The target is the SLAP domain-containing protein from Companilactobacillus keshanensis, and the binder is a nanobody; residues are numbered sequentially along each chain.

Target sequence: MIRLQLAPNSDWKNDKKMVLDGVTYYRVSTNAWVKASDVYIYVYNKSKVRVNPDKNTRVIKPTGKLTDRALESSTDWKTDRYATINNEMYYRVSTEGFVKASEVHEYK

Starting binder sequence: EVQLVESGGGQVETGGSLRLSCQASGSTFDIKFMAWFRQRPGKEREFVATILTSDGSATYGSSVKGRFTISRDNAKSTVYLQMNSLKPEDTAVYYCYARSILRPSWGQGTQVTVSS

Computed backbone of the complex, before any changes:
Amino acid sequence: MIRLQLAPNSDWKNDKKMVLDGVTYYRVSTNAWVKASDVYIYVYNKSKVRVNPDKNTRVIKPTGKLTDRALESSTDWKTDRYATINNEMYYRVSTEGFVKASEVHEYK
Amino acid sequence: EVQLVESGGGQVETGGSLRLSCQASGSTFDIKFMAWFRQRPGKEREFVATILTSDGSATYGSSVKGRFTISRDNAKSTVYLQMNSLKPEDTAVYYCYARSILRPSWGQGTQVTVSS
């Protein structure tokens, strides 16, 4: 289902959303809310992805920051979640490494 | 929920061209990217092309790059696949794909047959 990552390896479920003065919040317990900008929303999903063949894909952190790492085109990677980062869909390919879902494809 | 309808498939001779269309309807505002896949006889479904809804950037399968072009009309949630210099190995059922964060959507497919 839909989940939040508040900190590395810290997972929470959310059940409600609100917007207050243009800032989005998610409720994680009866009286606890977190800013959307401090977390990312993900869906648990074990799958396998192959990097699309026309170019390498850059790896980002969940914060949206580019790393120096790229995955080589046409290589295969396991993934266990996908998420919205900067309003785009990403697959997780390592503990803190994500690749743009449009630059890979699920296979099998 | 998103519904996808492909059209434009058919029979064409080697070296010919076809243009596939895929119209998305329903809850289309949350689509992050659209794509084409194909399934050749006896083979697994394989990637053909992807296009982002945000900026129109595209990626292609190596066997089709330079011959196929994916494009879209943002206002109408329609994606096209222009297929040029067709070869017999391009014979397949072509599937439209749309990805929102919650779930993928697949079309029913359209047959492309390239004769020698």

Every structure and every binding outcome described here was computed by a model, which judged how good each interface looks; nothing was measured in the laboratory.

The opening round tries T59L on the starting design, which serves as the current lead. T59 sits in CDR2, the second of the three variable loops, where it hydrogen-bonds to the target's N52 and rests against N52 and D54. The mutation replaces a small side chain that can hydrogen-bond with a larger, purely greasy one. Were the binder to take on T59L, the predicted result would be a loss of binding, so the current lead stays as it is. The model no longer finds a placement it trusts, which leaves no new contacts to read. A likely reason is that leucine cannot replace the hydrogen bond to N52 and has little to offer a charged neighbor like D54.

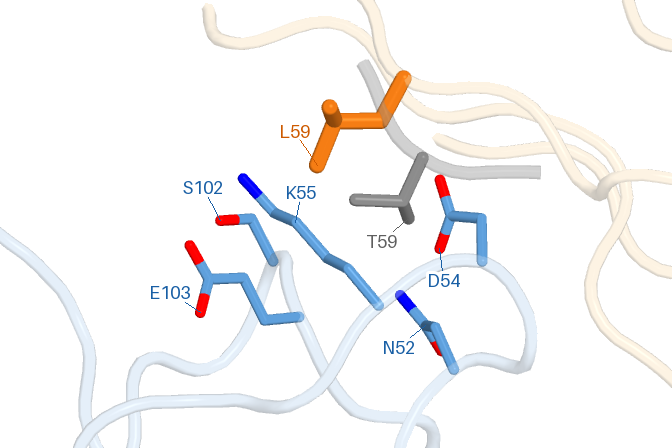
Close-up of T59L near the target's N52 and D54, with the old side chain in gray, the new one in orange and the target's residues in blue. These views use one predicted model apiece and draw its polar contacts as dashes; the text follows the consensus of the predictions, so the two can differ.

The next round tries A35D. A35 lies at the end of CDR1 and has no steady contact with the target. The mutation puts a negative charge where there was a small, neutral side chain. The interface with the target after A35D is predicted to be plausibly more stable, and the mutation is carried forward. D35 doesn't touch the target either. Instead, the whole pose shifts: F33 now also reaches M89, F37 trades H105 for E106, and T59 moves onto H105. In exchange, K32 loses its hydrogen bond to N87 and F47 loses N52. The benefit is presumably indirect, through the new pose, but the contacts don't show how the aspartate brings it about.

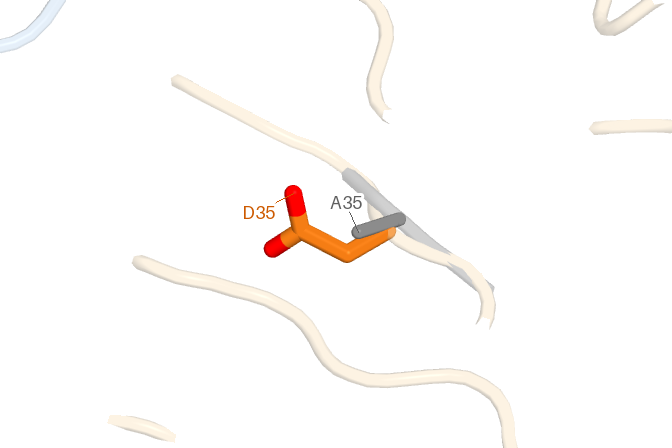
Close-up of A35D, with the old binder laid onto the new pose and no target residue close enough to be drawn.

On this new lead, the next mutation is L52Q. L52 is in CDR2 and only grazes the target's S102. Glutamine is similar in length to leucine but polar. The effect of L52Q on binding is predicted to be positive, so it joins A35D in the current lead. The contact itself hardly changes, since Q52 also just grazes S102. A polar side chain may simply be more at ease than a greasy one beside a serine, though so light a touch doesn't really explain the gain.

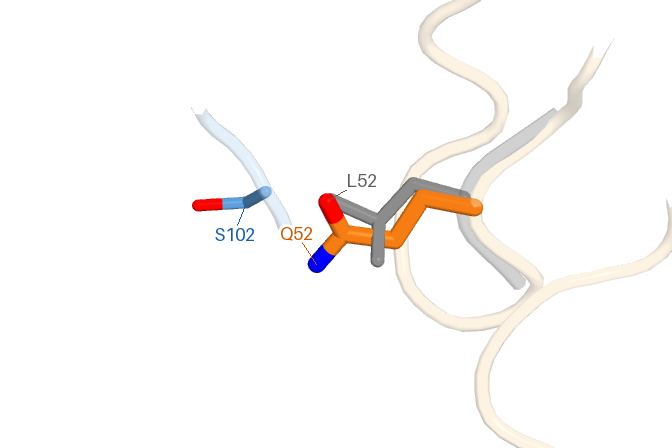
Close-up of L52Q beside the target's S102.

Attention moves to CDR1 with F33A. F33 lies against three target residues, M89, A101 and S102. Alanine keeps only a stub of that large aromatic side chain. With F33A, the binder is predicted to hold the target far less firmly, and the lead is unchanged. The model loses confidence in where the binder sits at all. The likely reason is size: alanine is too small to fill the space that phenylalanine occupied.

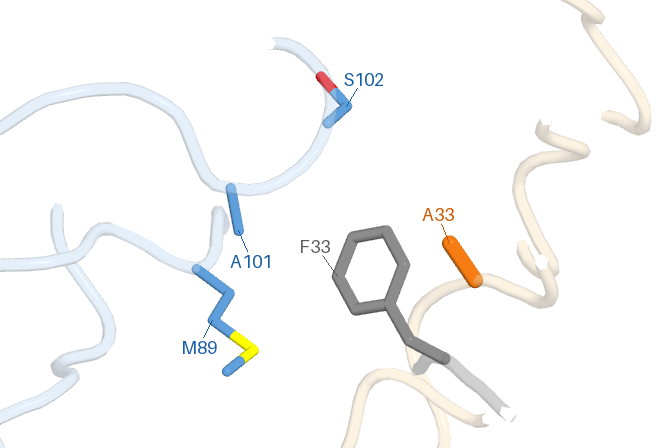
Close-up of F33A near the target's M89, A101 and S102.

The next round returns to position 59 with T59S. In the shifted pose, T59 rests against H105 rather than N52 and D54. Serine keeps the hydroxyl group but drops a methyl group. Were the binder to take on T59S, the expected result would be a severe loss of binding, and the lead stays put. S59 merely brushes N52. Elsewhere, R99 gains a hydrogen bond to the backbone of A101, but F37 lets go of K108, E44 loses its salt bridge with K108, and F47 loses a backbone hydrogen bond with Y107. Serine probably offers too little greasy surface to hold on to H105.

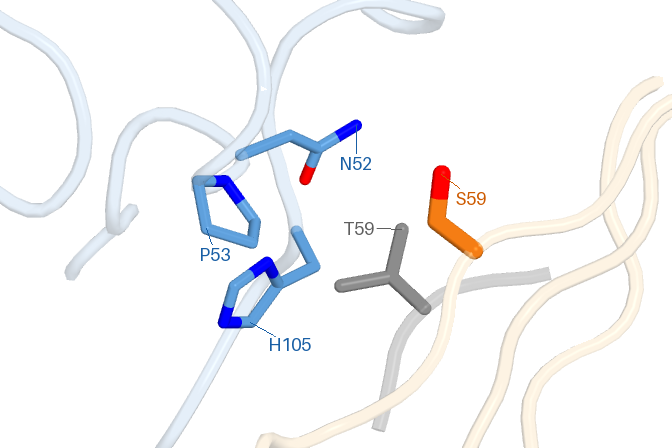
Close-up of T59S near the target's N52, P53 and H105.

T59L now gets a second trial, this time on a lead that carries A35D and L52Q. The threonine it replaces rests against H105. The interface with the target after T59L is predicted to be plausibly more stable, and the mutation is carried forward. L59 covers both P53 and H105. The same mutation lost on the starting design, where this position faced N52 and D54. The surroundings have changed, and a larger greasy side chain plausibly suits proline and the histidine ring better than it suited those polar neighbors.

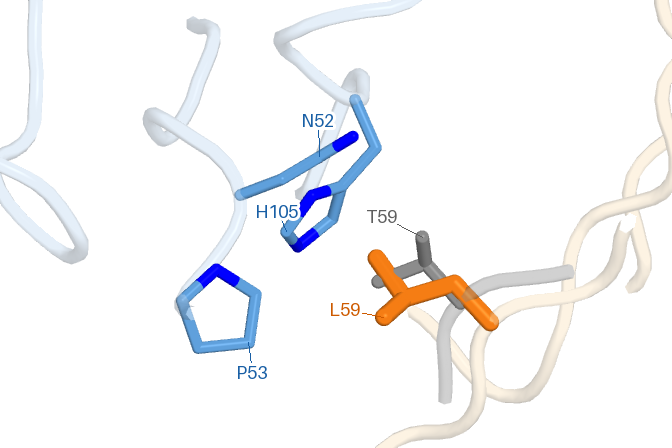
Close-up of T59L near the target's P53 and H105.

The next mutation is S54K, also in CDR2. S54 has no steady contact in the current lead. Lysine is long and positively charged, and the target's negatively charged E88 is nearby. The effect of S54K on binding is predicted to be roughly neutral, so the lead stays as it was. K54 does form a salt bridge with E88. One plausible reading is that the attraction is offset by the cost of stripping water from two charged groups and pinning down a flexible side chain.

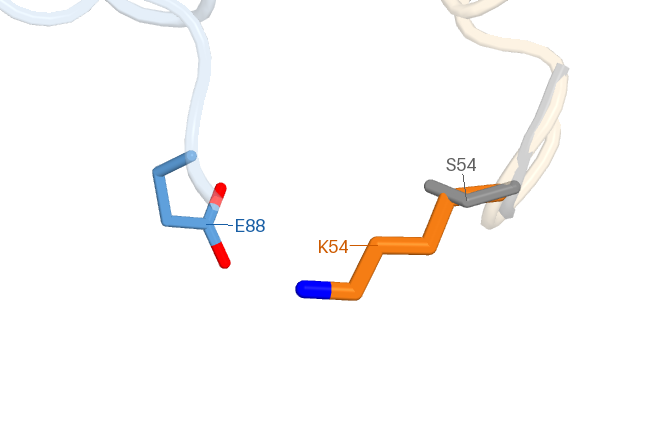
Close-up of S54K near the target's E88.

F29S follows, in CDR1. F29 makes no steady contact with the target, and the mutation swaps a large aromatic side chain for a small polar one. With F29S, the binder is predicted to hold the target about as firmly as before, and the lead is kept. S29 touches nothing on the target either, although F37 loses its contact with K108. A residue that stands clear of the target has little direct say in binding, which fits the result.

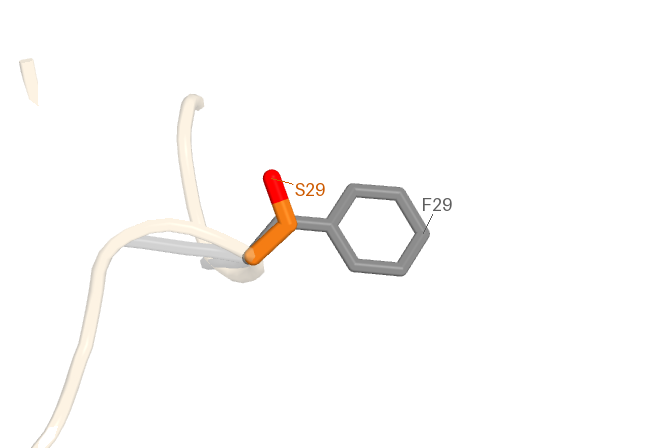
Close-up of F29S, with no target residue close enough to be drawn.

Back in CDR2, the next round tries S57D. S57 has no steady contact, and the mutation adds a negative charge. Were the binder to take on S57D, the predicted result would be essentially no change in binding, and the lead remains. D57 finds no partner on the target. The charge is probably too far from the interface to matter much.

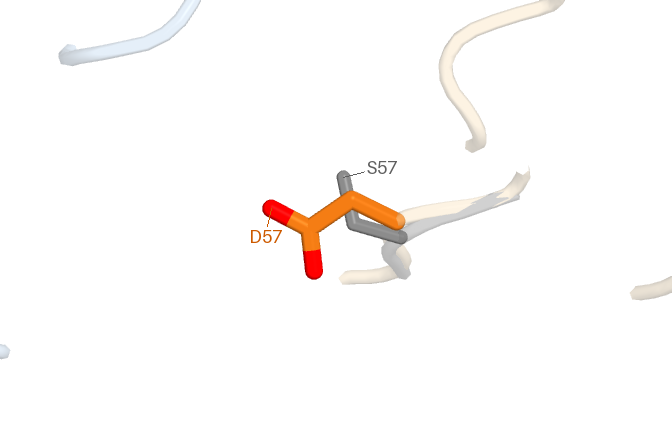
Close-up of S57D, with no target residue close enough to be drawn.

Position 59 comes up again with L59Y. L59 covers P53 and H105, and tyrosine would bring a bigger, aromatic side chain with a hydroxyl group. The interface with the target after L59Y is predicted to be plausibly far less stable, so leucine stays. The model offers no placement it trusts. Tyrosine may simply be too bulky for the space leucine fills.

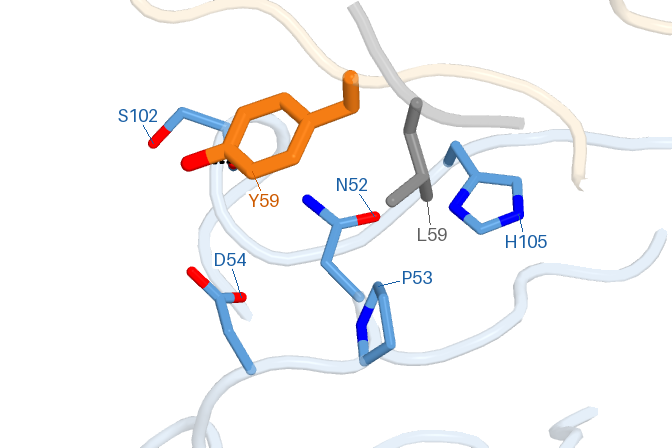
Close-up of L59Y near the target's P53 and H105.

In CDR3, the third variable loop, the next mutation is R103G. R103 lightly touches M1, V43 and Y82. Glycine removes the side chain altogether, charge included, and makes the backbone more flexible. The effect of R103G on binding is predicted to be strongly negative, and the lead holds. No reliable pose remains. Losing the long side chain, or loosening the loop, could each be to blame, and this mutation alone can't separate them.

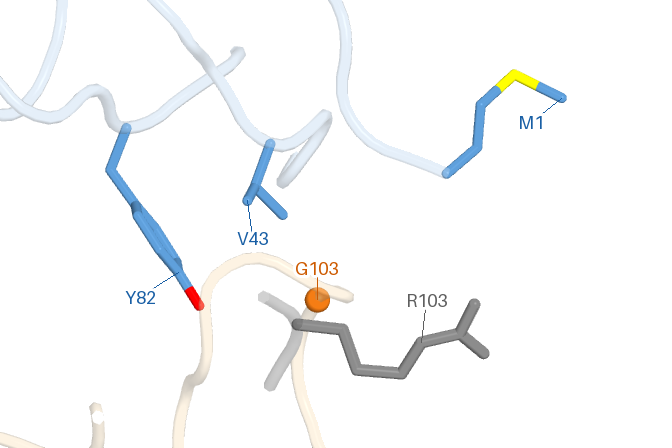
Close-up of R103G, laid onto the earlier design's pose, near the target's M1, V43 and Y82.

I101T is next, also in CDR3. I101 makes light contact with V43, Y82 and T84. Threonine has a similar branched shape but is more polar. With I101T, the binder is predicted to hold the target about as firmly as before, and the lead doesn't change. T101 keeps its light touch on V43 and T84 and swaps Y82 for M89, while L59 also reaches N52. Threonine's similar shape probably lets it stand in for isoleucine here.

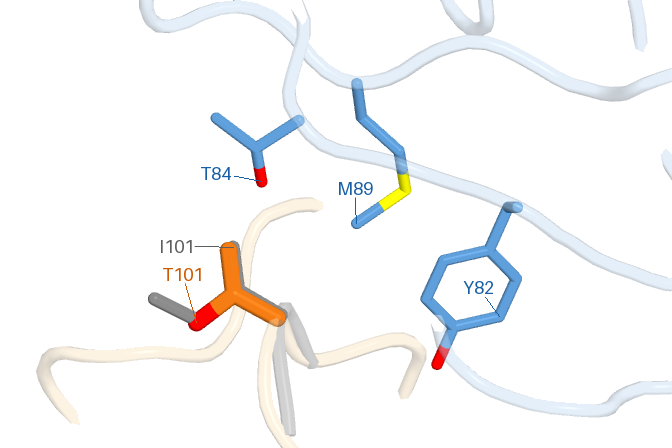
Close-up of I101T near the target's Y82, T84 and M89.

The next round puts asparagine at position 59, as L59N. Leucine's contacts there are P53 and H105, and asparagine is close to it in size but polar. Were the binder to take on L59N, the predicted result would be a loss of binding, so the lead keeps its leucine. N59 turns to N52 and gives up both P53 and H105, while F37 loses K108. Since the two side chains are similar in size, polarity is the likelier problem.

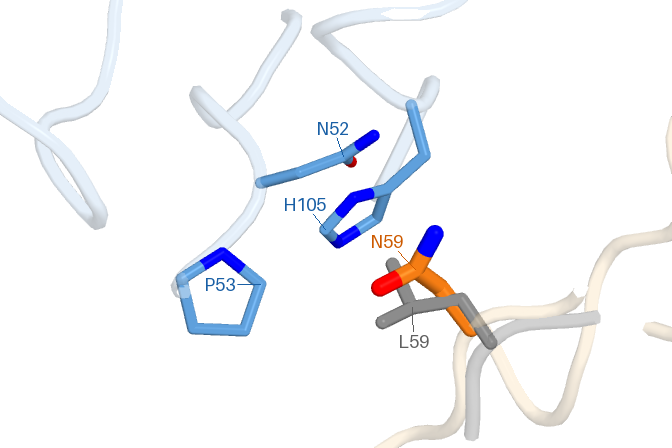
Close-up of L59N near the target's N52, P53 and H105.

L59W tests the largest side chain at the same spot, again in place of a leucine resting on P53 and H105. Tryptophan is greasy, like leucine, but much bulkier. The interface with the target after L59W is predicted to be plausibly far less stable, and the lead stands. Once more, the model can't settle on a pose. As with tyrosine, bulk is the likely obstacle.

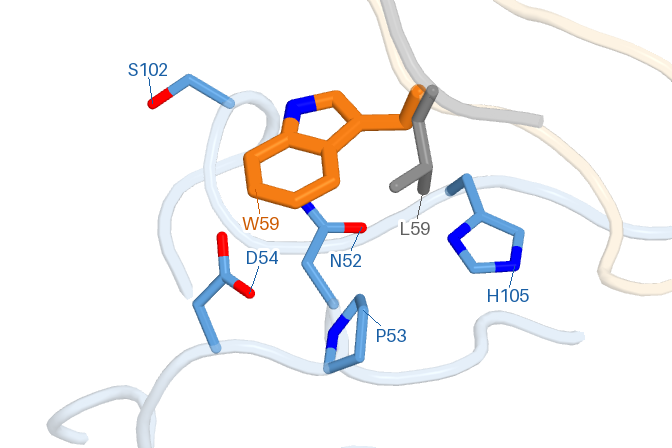
Close-up of L59W near the target's P53 and H105.

Position 103 returns with R103L. Arginine's light contacts are with M1, V43 and Y82, and leucine keeps some greasy bulk but loses the charge and much of the length. The effect of R103L on binding is predicted to be negative, so arginine stays. L103 still grazes V43 and Y82 but no longer reaches M1. The drop is smaller than with glycine, which suggests that some side chain is better than none, and that leucine can't fully replace arginine's length or charge.

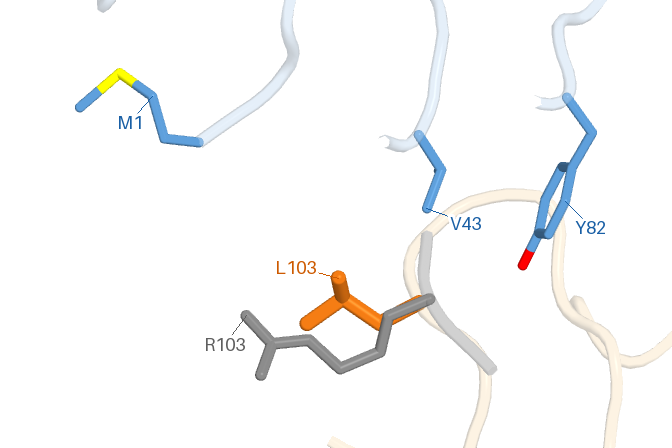
Close-up of R103L near the target's M1, V43 and Y82.

The next mutation in CDR3 is S100L. S100 forms a hydrogen bond to Y82 through its backbone, not its side chain, so leucine could in principle make the same bond. With S100L, the binder is predicted to hold the target far less firmly, and the lead is kept. There is no dependable pose to examine. Leucine's extra bulk may keep the loop from sitting close enough for that bond.

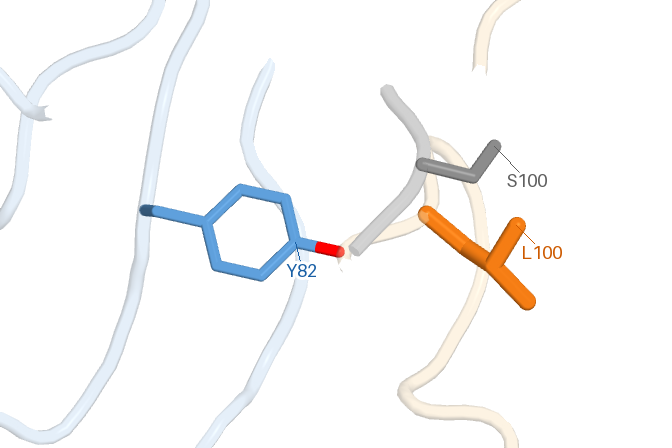
Close-up of S100L, laid onto the earlier design's pose, near the target's Y82.

Y97S comes next. Y97, in CDR3, both hydrogen-bonds to E106 and rests against it. Serine keeps a hydroxyl group but loses the aromatic ring and most of the reach. Were the binder to take on Y97S, the predicted result would be a severe loss of binding, and tyrosine stays. The model finds no pose it can stand behind. Serine is probably too short to do either of tyrosine's jobs at E106.

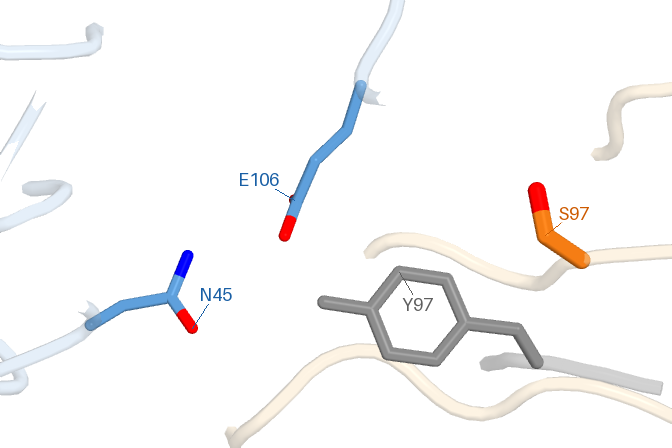
Close-up of Y97S near the target's E106.

The next round revisits CDR1 with F33L. F33 covers M89, A101 and S102, and leucine is greasy too, but smaller and without a ring. The interface with the target after F33L is predicted to be plausibly far less stable, so the lead is unchanged. L33 keeps only A101. R99 moves onto M89, but F37 loses K108. Greasiness alone seems not to be enough here; the breadth of the aromatic ring likely matters.

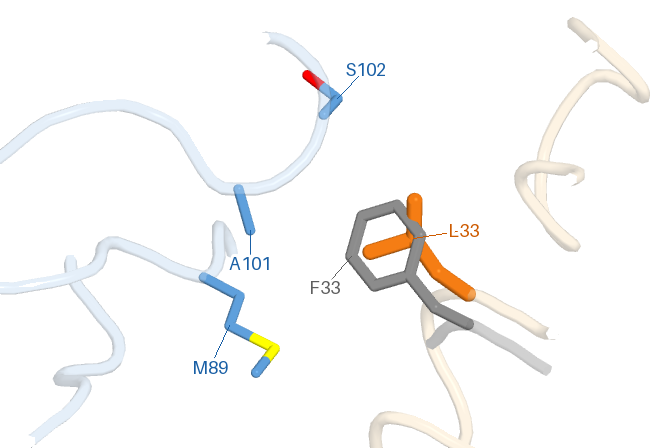
Close-up of F33L near the target's M89, A101 and S102.

That leaves the lead with A35D, L52Q and T59L as the best design overall. It is predicted to bind far better than the starting design, though the model is only moderately confident in its interface.

Final binder sequence: EVQLVESGGGQVETGGSLRLSCQASGSTFDIKFMDWFRQRPGKEREFVATIQTSDGSALYGSSVKGRFTISRDNAKSTVYLQMNSLKPEDTAVYYCYARSILRPSWGQGTQVTVSS

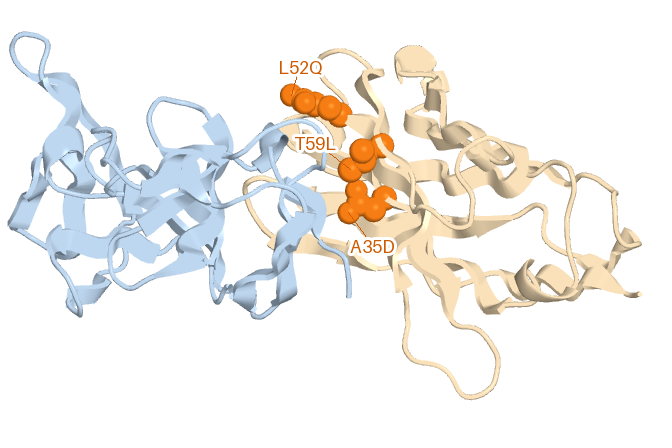
The whole final complex, with the target in pale blue, the binder in pale orange, and the side chains that differ from the start shown as orange spheres.

What, then, does this target want from a binder? The predictions favor a broad aromatic side chain at position 33, set against M89, A101 and S102; neither alanine nor leucine will do. They favor tyrosine at 97, which can both lie against E106 and hydrogen-bond to it, although serine is the only replacement tried. Position 59 calls for a mid-sized greasy side chain over P53 and H105. Serine seems too small, asparagine too polar, and tyrosine and tryptophan too large. That preference depends on the pose, because leucine lost on the starting design and won only once A35D and L52Q were both in place, and no round shows which of the two made the difference.

In CDR3, the predictions favor keeping a small residue at 100, where the backbone bonds to Y82, and a long, charged arginine at 103, even though its contacts are light. Positions 29, 54, 57 and 101 appear tolerant of the single change tried at each, so they are less promising places to seek gains. The new salt bridge at 54 is a useful caution, since an added contact need not improve predicted binding. A35D teaches the reverse: a residue that never touches the target can still help, apparently by changing how the rest of the binder sits.